# Design review: a minibinder against a C_GCAxxG_C_C family protein

The target was a C_GCAxxG_C_C family protein from Bacteroidota.

Target sequence: MKKSEIAKEKFQCFNCCQSVLLPFSEESGLPEKTALLLAFGFGGGMGRGATCGAVTGAYMVLGLKNTPVASIPEAKAKIKATVKEFNRKFIEKHGSLVCRELIGYDLSIPEEAEKASEADVFNTICPILVASSVEIIESEF

Starting binder sequence: MSRLERLIVELEQNIADAIKYARDMERIARRGESIDPFLEYDVAENRAFRRIGAIFRLTREIREELAQ

Structure prediction before any mutation:
């Protein structure tokens, strides 16, 4: 099964950040429980409608997939470039990196969180973002 | 089966699942018998929330179908 499909399945049980991270955690030597706890606070745009969890989960994965290089400056430059390219592709495809802009609701505001649930964004919009994040990660490796 | 009939079957399944996951939450919270009750409770809660969202959407789709 593709990692993007695995991530969508994980999203039925976990937040968007956990869902993007989990398909890569075992191969990166990161235990599943550790990955879940690490990514727990990034749901709902870090609890403030800010950066989408699918995006922050990608940053975690990109850091974990860092390969050894000849020098530390080269390794840091490569990680930064990979993150920049991820951001560019994600923005090109979805228009933003920000949770409240992507789904149209600020989940930190209780009334808006209720409306987001009633609109079912977590079964319609968010799974697409989660799968897209994984696809973009894999296109860079 | 008509589109309306399919939507109603899907709605009924999501209601049954939401109830099942809510019962899981209660069982986990009461007994403390699971290996990792925090994680298991959180999973059950998220599953329940996903079903509740679907219930709202399916109800809306059914209303739209009836209005045609």
């Amino acid at each position: 099964m593709k990692k993007s499909e695995i991530a969508k399945e994980k999203f039925q049980c976990f937040n968007c950040c956990q869902s993007v991270l989990l398909p890569f955690s075992e191969e990166s030597g990161l235990p599943e429980k550790t990955a879940l706890l690490l990514a727990f606070g990034f749901g709902g745009g870090m609890g403030r409608g800010a950066t989408c969890g699918a995006v922050t989960g990608a940053y975690m994965v990109l850091g974990l997939k860092n390969t050894p290089v000849a020098s530390i400056p080269e390794a840091k430059a490569k990680i930064k470039a990979t993150v920049k390219e991820f951001n560019r592709k994600f923005i090109e495809k979805h228009g933003s990196l920000v949770c409240r802009e992507l789904i149209g609701y600020d989940l930190s505001i209780p009334e808006e969180a209720e409306k987001a649930s009633e609109a079912d964004v977590f079964n319609t919009i968010c799974p697409i973002l989660v799968a897209s994040s994984v696809e973009i990660i894999e296109s860079e490796f | 089966m008509s589109r309306l009939e399919r939507l109603i079957v899907e709605l009924e399944q999501n209601i049954a699942d939401a109830i099942k996951y809510a019962r899981d939450m209660e069982r986990i919270a009461r007994r403390g018998e699971s290996i990792d009750p925090f994680l298991e409770y959180d999973v059950a809660e998220n599953r329940a929330f996903r079903r509740i969202g679907a219930i709202f959407r399916l109800t809306r789709e059914i209303r739209e179908e009836l209005a045609q």

All structures and binding effects described here were computed, not measured.

## 1. Binder Arg47 and Arg50

With alanine in place of Arg47 and asparagine in place of Arg50, this variant scored below the starting design. On the binder's second helix, Arg47 had rested against target Cys13. Arg50 had hydrogen-bonded to the backbone of target Phe11 and Phe14 while lying against Phe11, Gln12 and Phe122. The variant could not be placed reliably on the target, so its contacts were unknown. The shorter side chains plausibly lacked the necessary reach, and the starting sequence remained the working design.

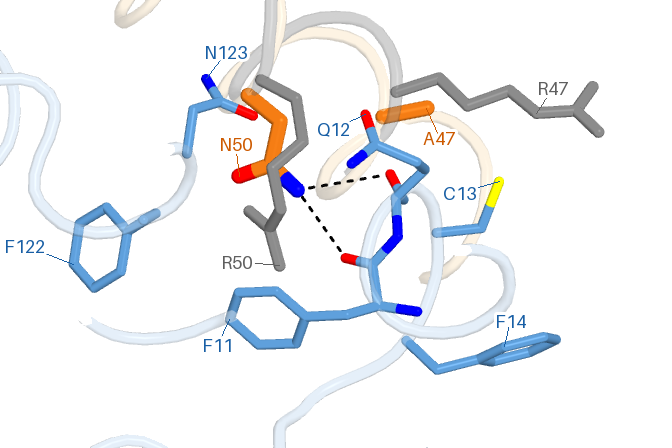
Alanine in place of Arg47 and asparagine in place of Arg50, with old side chains gray, new ones orange, and target residues, including Phe11, Cys13 and Phe14, blue. The close-ups each come from a single predicted structure, whose polar contacts are dashed; the description keeps to bonds found in a majority of the models.

## 2. Binder Arg30 and Phe56

Alanine in place of Arg30, together with tyrosine in place of Phe56, was predicted to improve binding. Position 30, on the first helix, made no lasting target contact in either form. Tyr56 lay against target Glu118 as phenylalanine had, and its hydroxyl may have suited that polar neighbor. Elsewhere, binder Ile35 gained contact with target Leu37. Neither mutation could be credited alone, and both entered the working design.

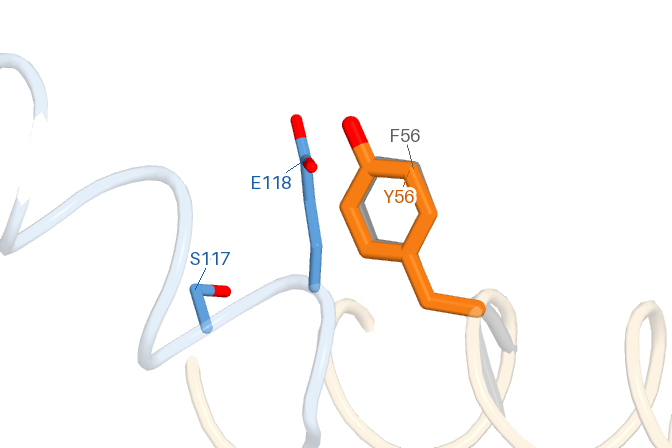
Tyrosine in place of Phe56, beside target Ser117 and Glu118.

## 3. Binder Leu39 and Arg50

A variant with tyrosine in place of Leu39 and tryptophan in place of Arg50 scored far below the working design. Leu39 had leaned on target Lys33, whereas Tyr39 only grazed target Leu36. Trp50 kept the hydrogen bond to the target's Phe11 backbone and added packing against Asn123, but lost the bond to Phe14. Either bulky ring could have fitted poorly, and both were dropped.

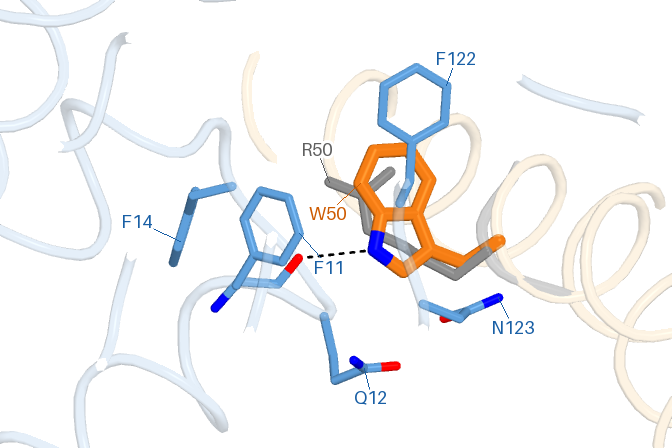
Tryptophan in place of Arg50, among target Phe11, Gln12, Phe14, Phe122 and Asn123.

## 4. Binder Ala54

Methionine in place of Ala54 was expected to reduce affinity. The alanine's backbone had hydrogen-bonded to target Asp120; methionine gave up that bond and settled against target Asn123. A small side chain probably let this part of the second helix approach the target loop closely, so alanine stayed.

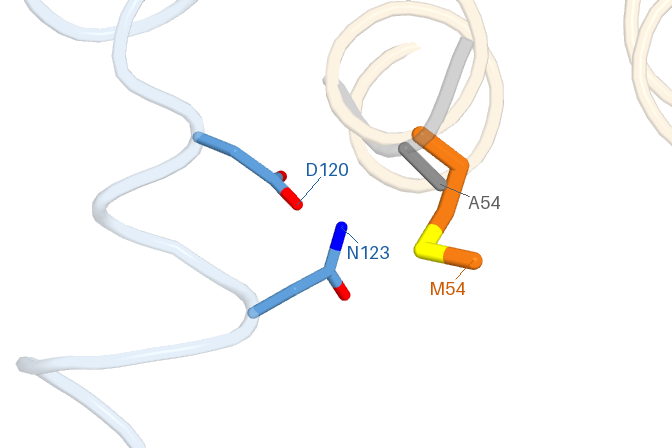
Methionine in place of Ala54, with target Asp120 and Asn123.

## 5. Binder Ile35

Glutamate in place of Ile35 scored about level with the working design. Isoleucine, near the start of the second helix, had made a nonpolar contact with target Leu37, while glutamate found no consistent partner. That contact therefore seemed to contribute little. With nothing gained, the working design kept Ile35.

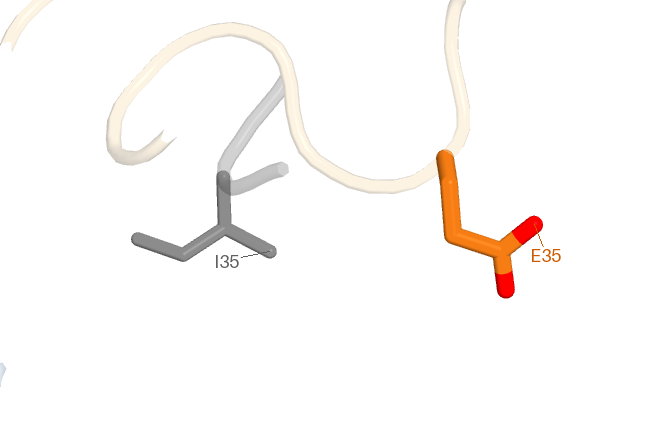
Glutamate in place of Ile35, with the earlier binder overlaid on the new pose and no target residue near enough to draw.

## 6. Binder Pro37

With valine in place of Pro37, the variant outperformed the working design in silico. Neither residue held a contact with the target, so the interface offered no direct explanation. Proline restricts the backbone and lacks an amide hydrogen, and its removal may have helped the early part of the second helix settle. Val37 was carried forward.

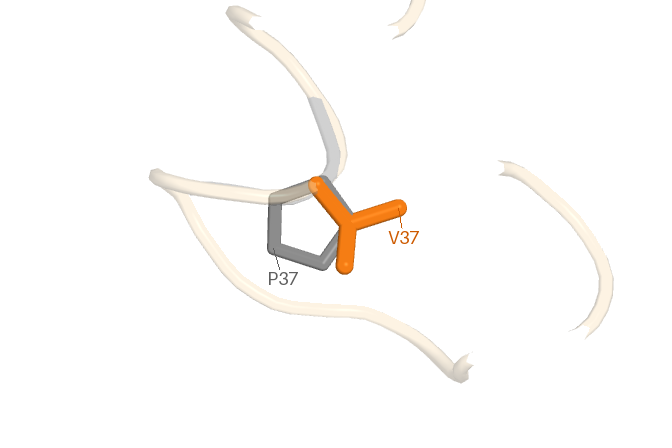
Valine in place of Pro37, with no target residue close enough to show.

## 7. Binder Ala48

Serine in place of Ala48 left predicted binding essentially unchanged. Although this position lay on the helix that met the target, neither side chain engaged it steadily. The added hydroxyl apparently had nothing to offer there, and Ala48 was retained.

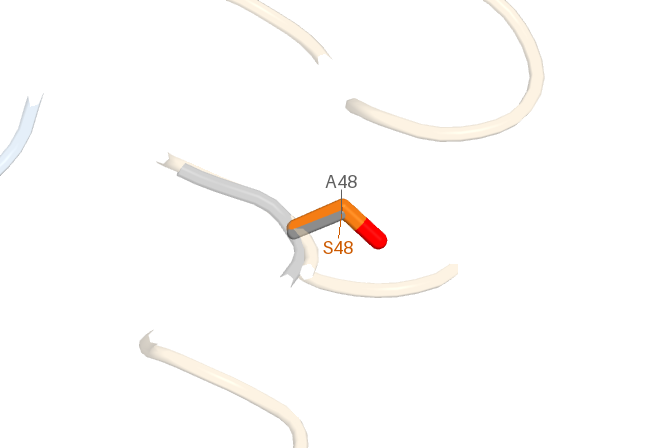
Serine in place of Ala48, with no target residue within drawing range.

## 8. Binder Arg50

Glutamine in place of Arg50 was inferior by the score. It still hydrogen-bonded to the backbone of target Phe11 and formed new bonds to the Phe122 backbone and to Asn123. However, it lost the bond to target Phe14 and the packing against Phe11. The new polar contacts apparently could not replace what arginine's long chain and broad guanidinium group supplied, and Arg50 stayed.

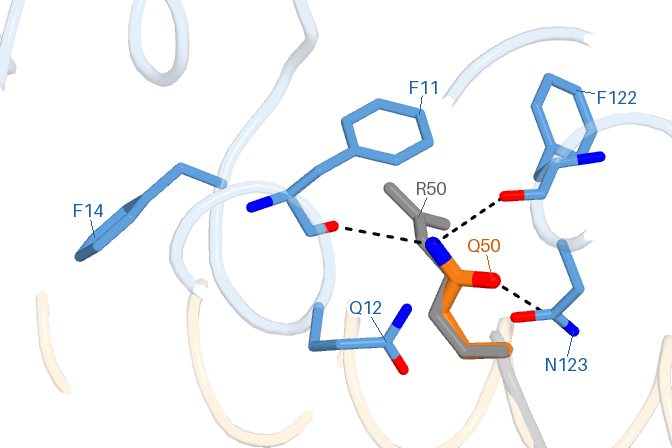
Glutamine in place of Arg50, with target Phe11, Phe14, Phe122 and Asn123.

## 9. Binder Ser34, Phe38 and Phe49

This variant combined glycine in place of Ser34, methionine in place of Phe38 and serine in place of Phe49, and was expected to enhance affinity. Position 34, in the binder's loop, had no stable target contact before or after. Met38 lay against target Phe40 as phenylalanine had, and binder Asp42 now met that ring too. Ser49 brushed target Phe122, whereas Phe49 had lacked a regular partner.

Flexible methionine may have accommodated the target's ring more easily, but the three effects could not be separated. All three mutations joined the working design.

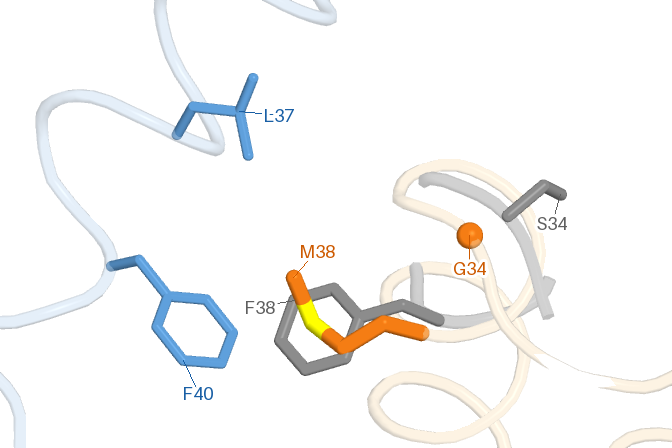
Methionine in place of Phe38 and glycine in place of Ser34, with target Leu37 and Phe40.

## 10. Binder Met38

Glutamine in place of Met38 was predicted to impair binding. The contact with target Phe40 disappeared, and nothing steady replaced it. Because the two side chains are similar in length, the likely cause was polarity: an amide is less suited than methionine's thioether to covering an aromatic ring. Met38 was kept.

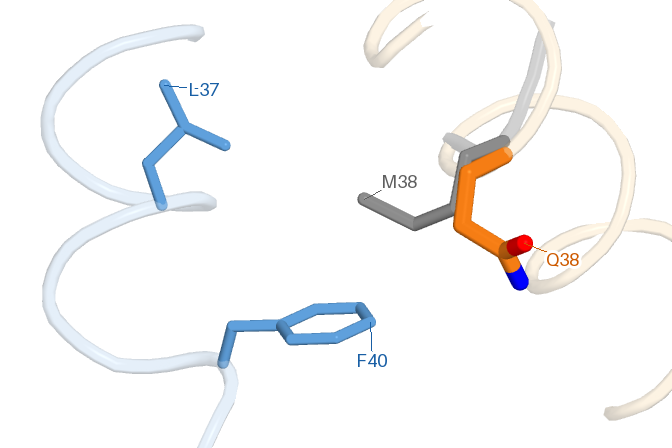
Glutamine in place of Met38, near target Leu37 and Phe40.

## 11. Binder Asp36 and Arg50

Pairing tryptophan in place of Asp36 with methionine in place of Arg50 gave a variant that underperformed in silico. Asp36's salt bridge to target Lys33 became simple packing. Met50 filled much the same site as arginine, but its side chain could not donate hydrogen bonds to the backbone of target Phe11 and Phe14. Binder Leu39 also lost target Lys33, and binder Arg47 lost a backbone-to-backbone bond with target Gln12. Nonpolar bulk seemed a poor exchange for these polar interactions, though neither mutation was isolated. Both were discarded.

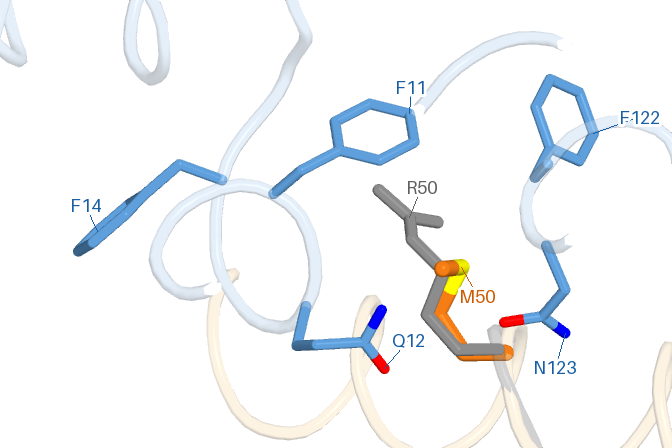
Methionine in place of Arg50, among target Phe11, Gln12, Phe14 and Phe122.

## 12. Binder Val43 and Asn46

Leucine in place of Val43, with serine in place of Asn46, was expected to reduce affinity sharply. Leu43 still met target Cys13 and Phe14, and Ser46 still touched Cys13 and hydrogen-bonded to its backbone. The contacts thus did not explain the drop. Side-chain shape against this target loop may have mattered at either position, and the working design was unchanged.

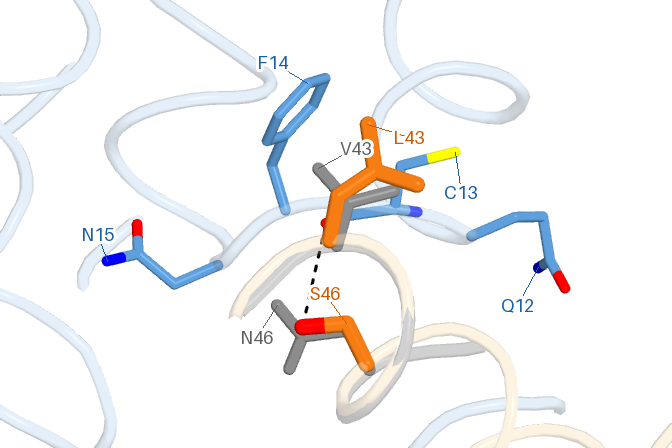
Leucine in place of Val43 and serine in place of Asn46, along target Gln12, Cys13, Phe14 and Asn15.

## 13. Binder Asn46, Ile52 and Gly53

The combination of isoleucine in place of Asn46, asparagine in place of Ile52 and proline in place of Gly53 was far inferior by the score. Ile46 lay against target Cys13 and Phe14 but lost the hydrogen bond to the Cys13 backbone. Asn52 gave up a faint contact with target Ser117, while Pro53 pressed on target Ser117 and Asp120, which glycine had only skimmed.

Binder Arg50 gained packing against target Asn123 but lost its packing against Gln12 and its bond to Phe14. Binder Arg47's backbone bond to Gln12 also went. Proline may have distorted the helix, compounding the loss of the Asn46 amide, but the causes were entangled. None of the mutations was kept.

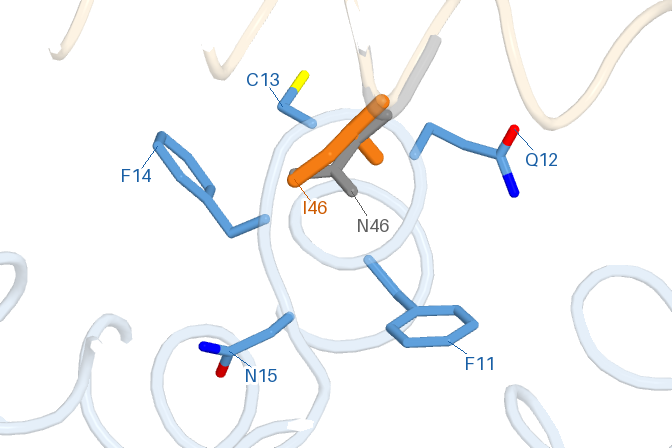
Isoleucine in place of Asn46, beside target Phe11 through Asn15.

## 14. Binder Asp36, Asp42 and Arg50

With alanine in place of Asp36, asparagine in place of Asp42 and lysine in place of Arg50, the variant scored below the working design. Ala36 lost the salt bridge to target Lys33, while Asn42 stayed against target Phe40. Lys50 preserved the positive charge and the bond to the target's Phe11 backbone, but not the bond to Phe14. Either missing interaction could have accounted for the decline, and the variant was set aside.

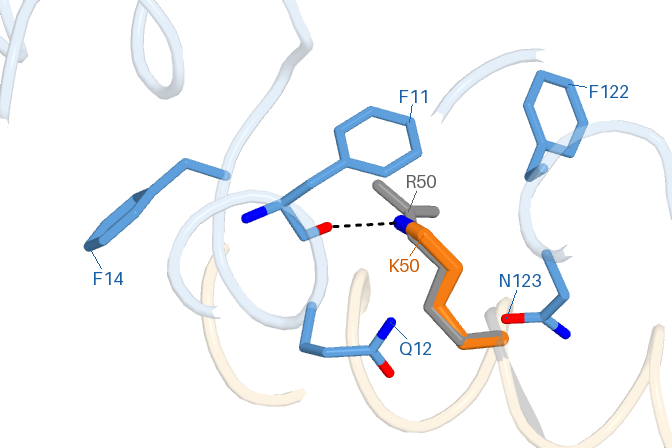
Lysine in place of Arg50, with target Phe11, Phe14, Phe122 and Asn123.

## 15. Binder Val43

Isoleucine in place of Val43 made no appreciable difference to predicted binding. Both beta-branched residues sat against target Cys13 and Phe14, suggesting room for an extra carbon but no reward for it. This hinted that Ser46 had contributed to the decline in variant 12, although leucine's different branching remained a possible cause. Val43 stayed.

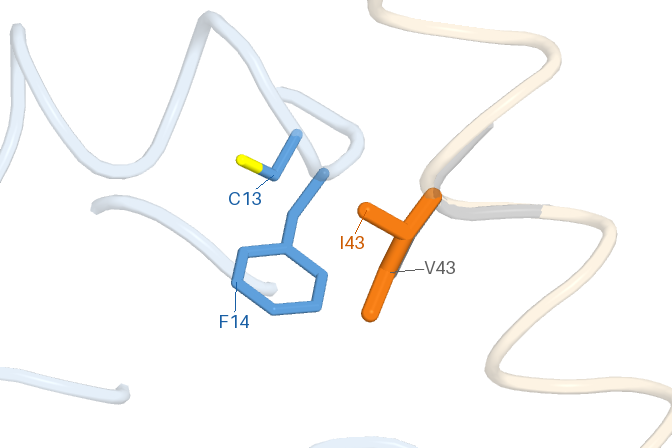
Isoleucine in place of Val43, with target Cys13 and Phe14.

## 16. Binder Leu39

Glutamate in place of Leu39 was predicted to impair binding severely. Leucine had nestled against target Lys33 and Leu37, which glutamate hardly reached. Binder Met38 also lost target Phe40, and binder Arg47 lost its backbone bond with target Gln12. Despite the lysine's charge, this patch seemed to call for a nonpolar partner, and a carboxylate may have unsettled the helix well beyond it. Leu39 was retained.

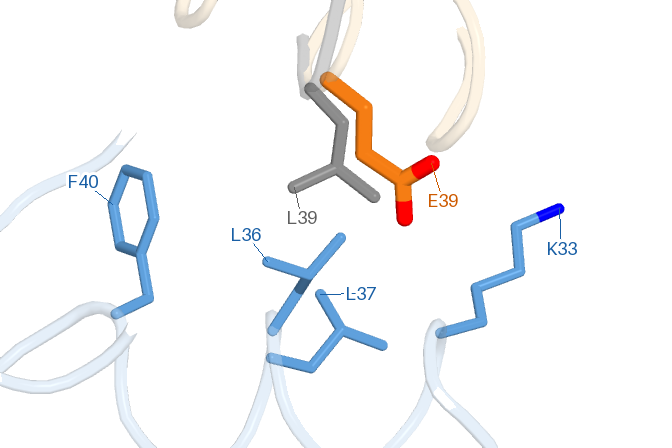
Glutamate in place of Leu39, near target Lys33, Leu36, Leu37 and Phe40.

## 17. Binder Arg50

Tyrosine in place of Arg50 underperformed the working design in silico. Its ring lay against target Phe11, Gln12 and Phe122, but the hydrogen bonds to the Phe11 and Phe14 backbone were gone. Binder Leu39 lost target Lys33, and binder Arg47 lost both its bond to target Gln12 and its contact with Cys13. Filling the site again appeared insufficient without arginine's hydrogen bonds, so Arg50 remained.

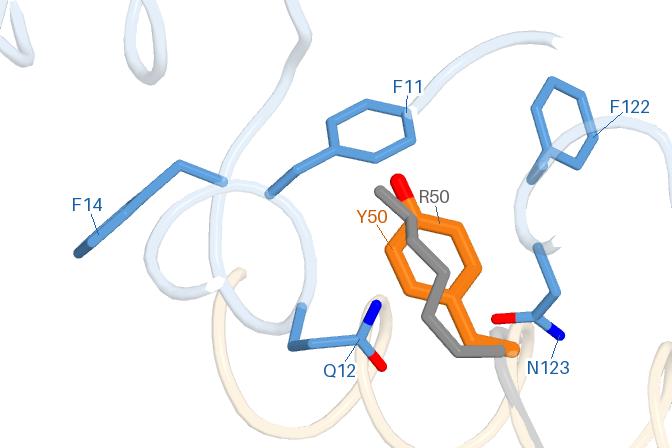
Tyrosine in place of Arg50, among target Phe11, Gln12, Phe14 and Phe122.

## The final design and what the target favored

The best design was variant 9, which scored far above the start and had a confidently predicted interface. It carried Ala30 and Tyr56 from variant 2, Val37 from variant 6, and its own Gly34, Met38 and Ser49.

Final binder sequence: MSRLERLIVELEQNIADAIKYARDMERIAARGEGIDVMLEYDVAENRASRRIGAIYRLTREIREELAQ

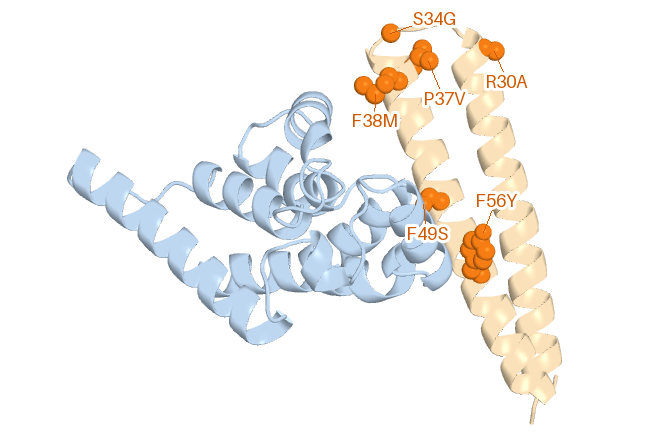
The final complex, with the target pale blue, the binder pale orange, and side chains that differ from the start as orange spheres.

The predictions favored an interface carried by the binder's second helix, with arginine at position 50 bonding to the backbone of target Phe11 and Phe14. Every variant that replaced it scored lower, and each that could be placed lacked the Phe14 bond, though only glutamine and tyrosine were tried alone. Beside target Cys13, the favored designs had valine or isoleucine at position 43 and kept Asn46 and Arg47, which were changed only in combination with other residues.

Early in that helix, the predictions favored nonpolar side chains: Met38 against target Phe40, and Leu39 against target Lys33 and Leu37. Binder Asp36 added a salt bridge to Lys33, whose separate value was untested. Farther along, the preferred arrangement placed small Ala54 and positively charged Arg57 by target Asp120, with binder Tyr56 and Arg60 at target Glu118.

The predictions argued against glutamine at binder position 38, glutamate at 39 and bulk at 54, and less directly against proline at 53. Positions 35 and 48 tolerated polar replacements, and the computed gain from Val37 suggested that residues outside the contact surface also deserved attention.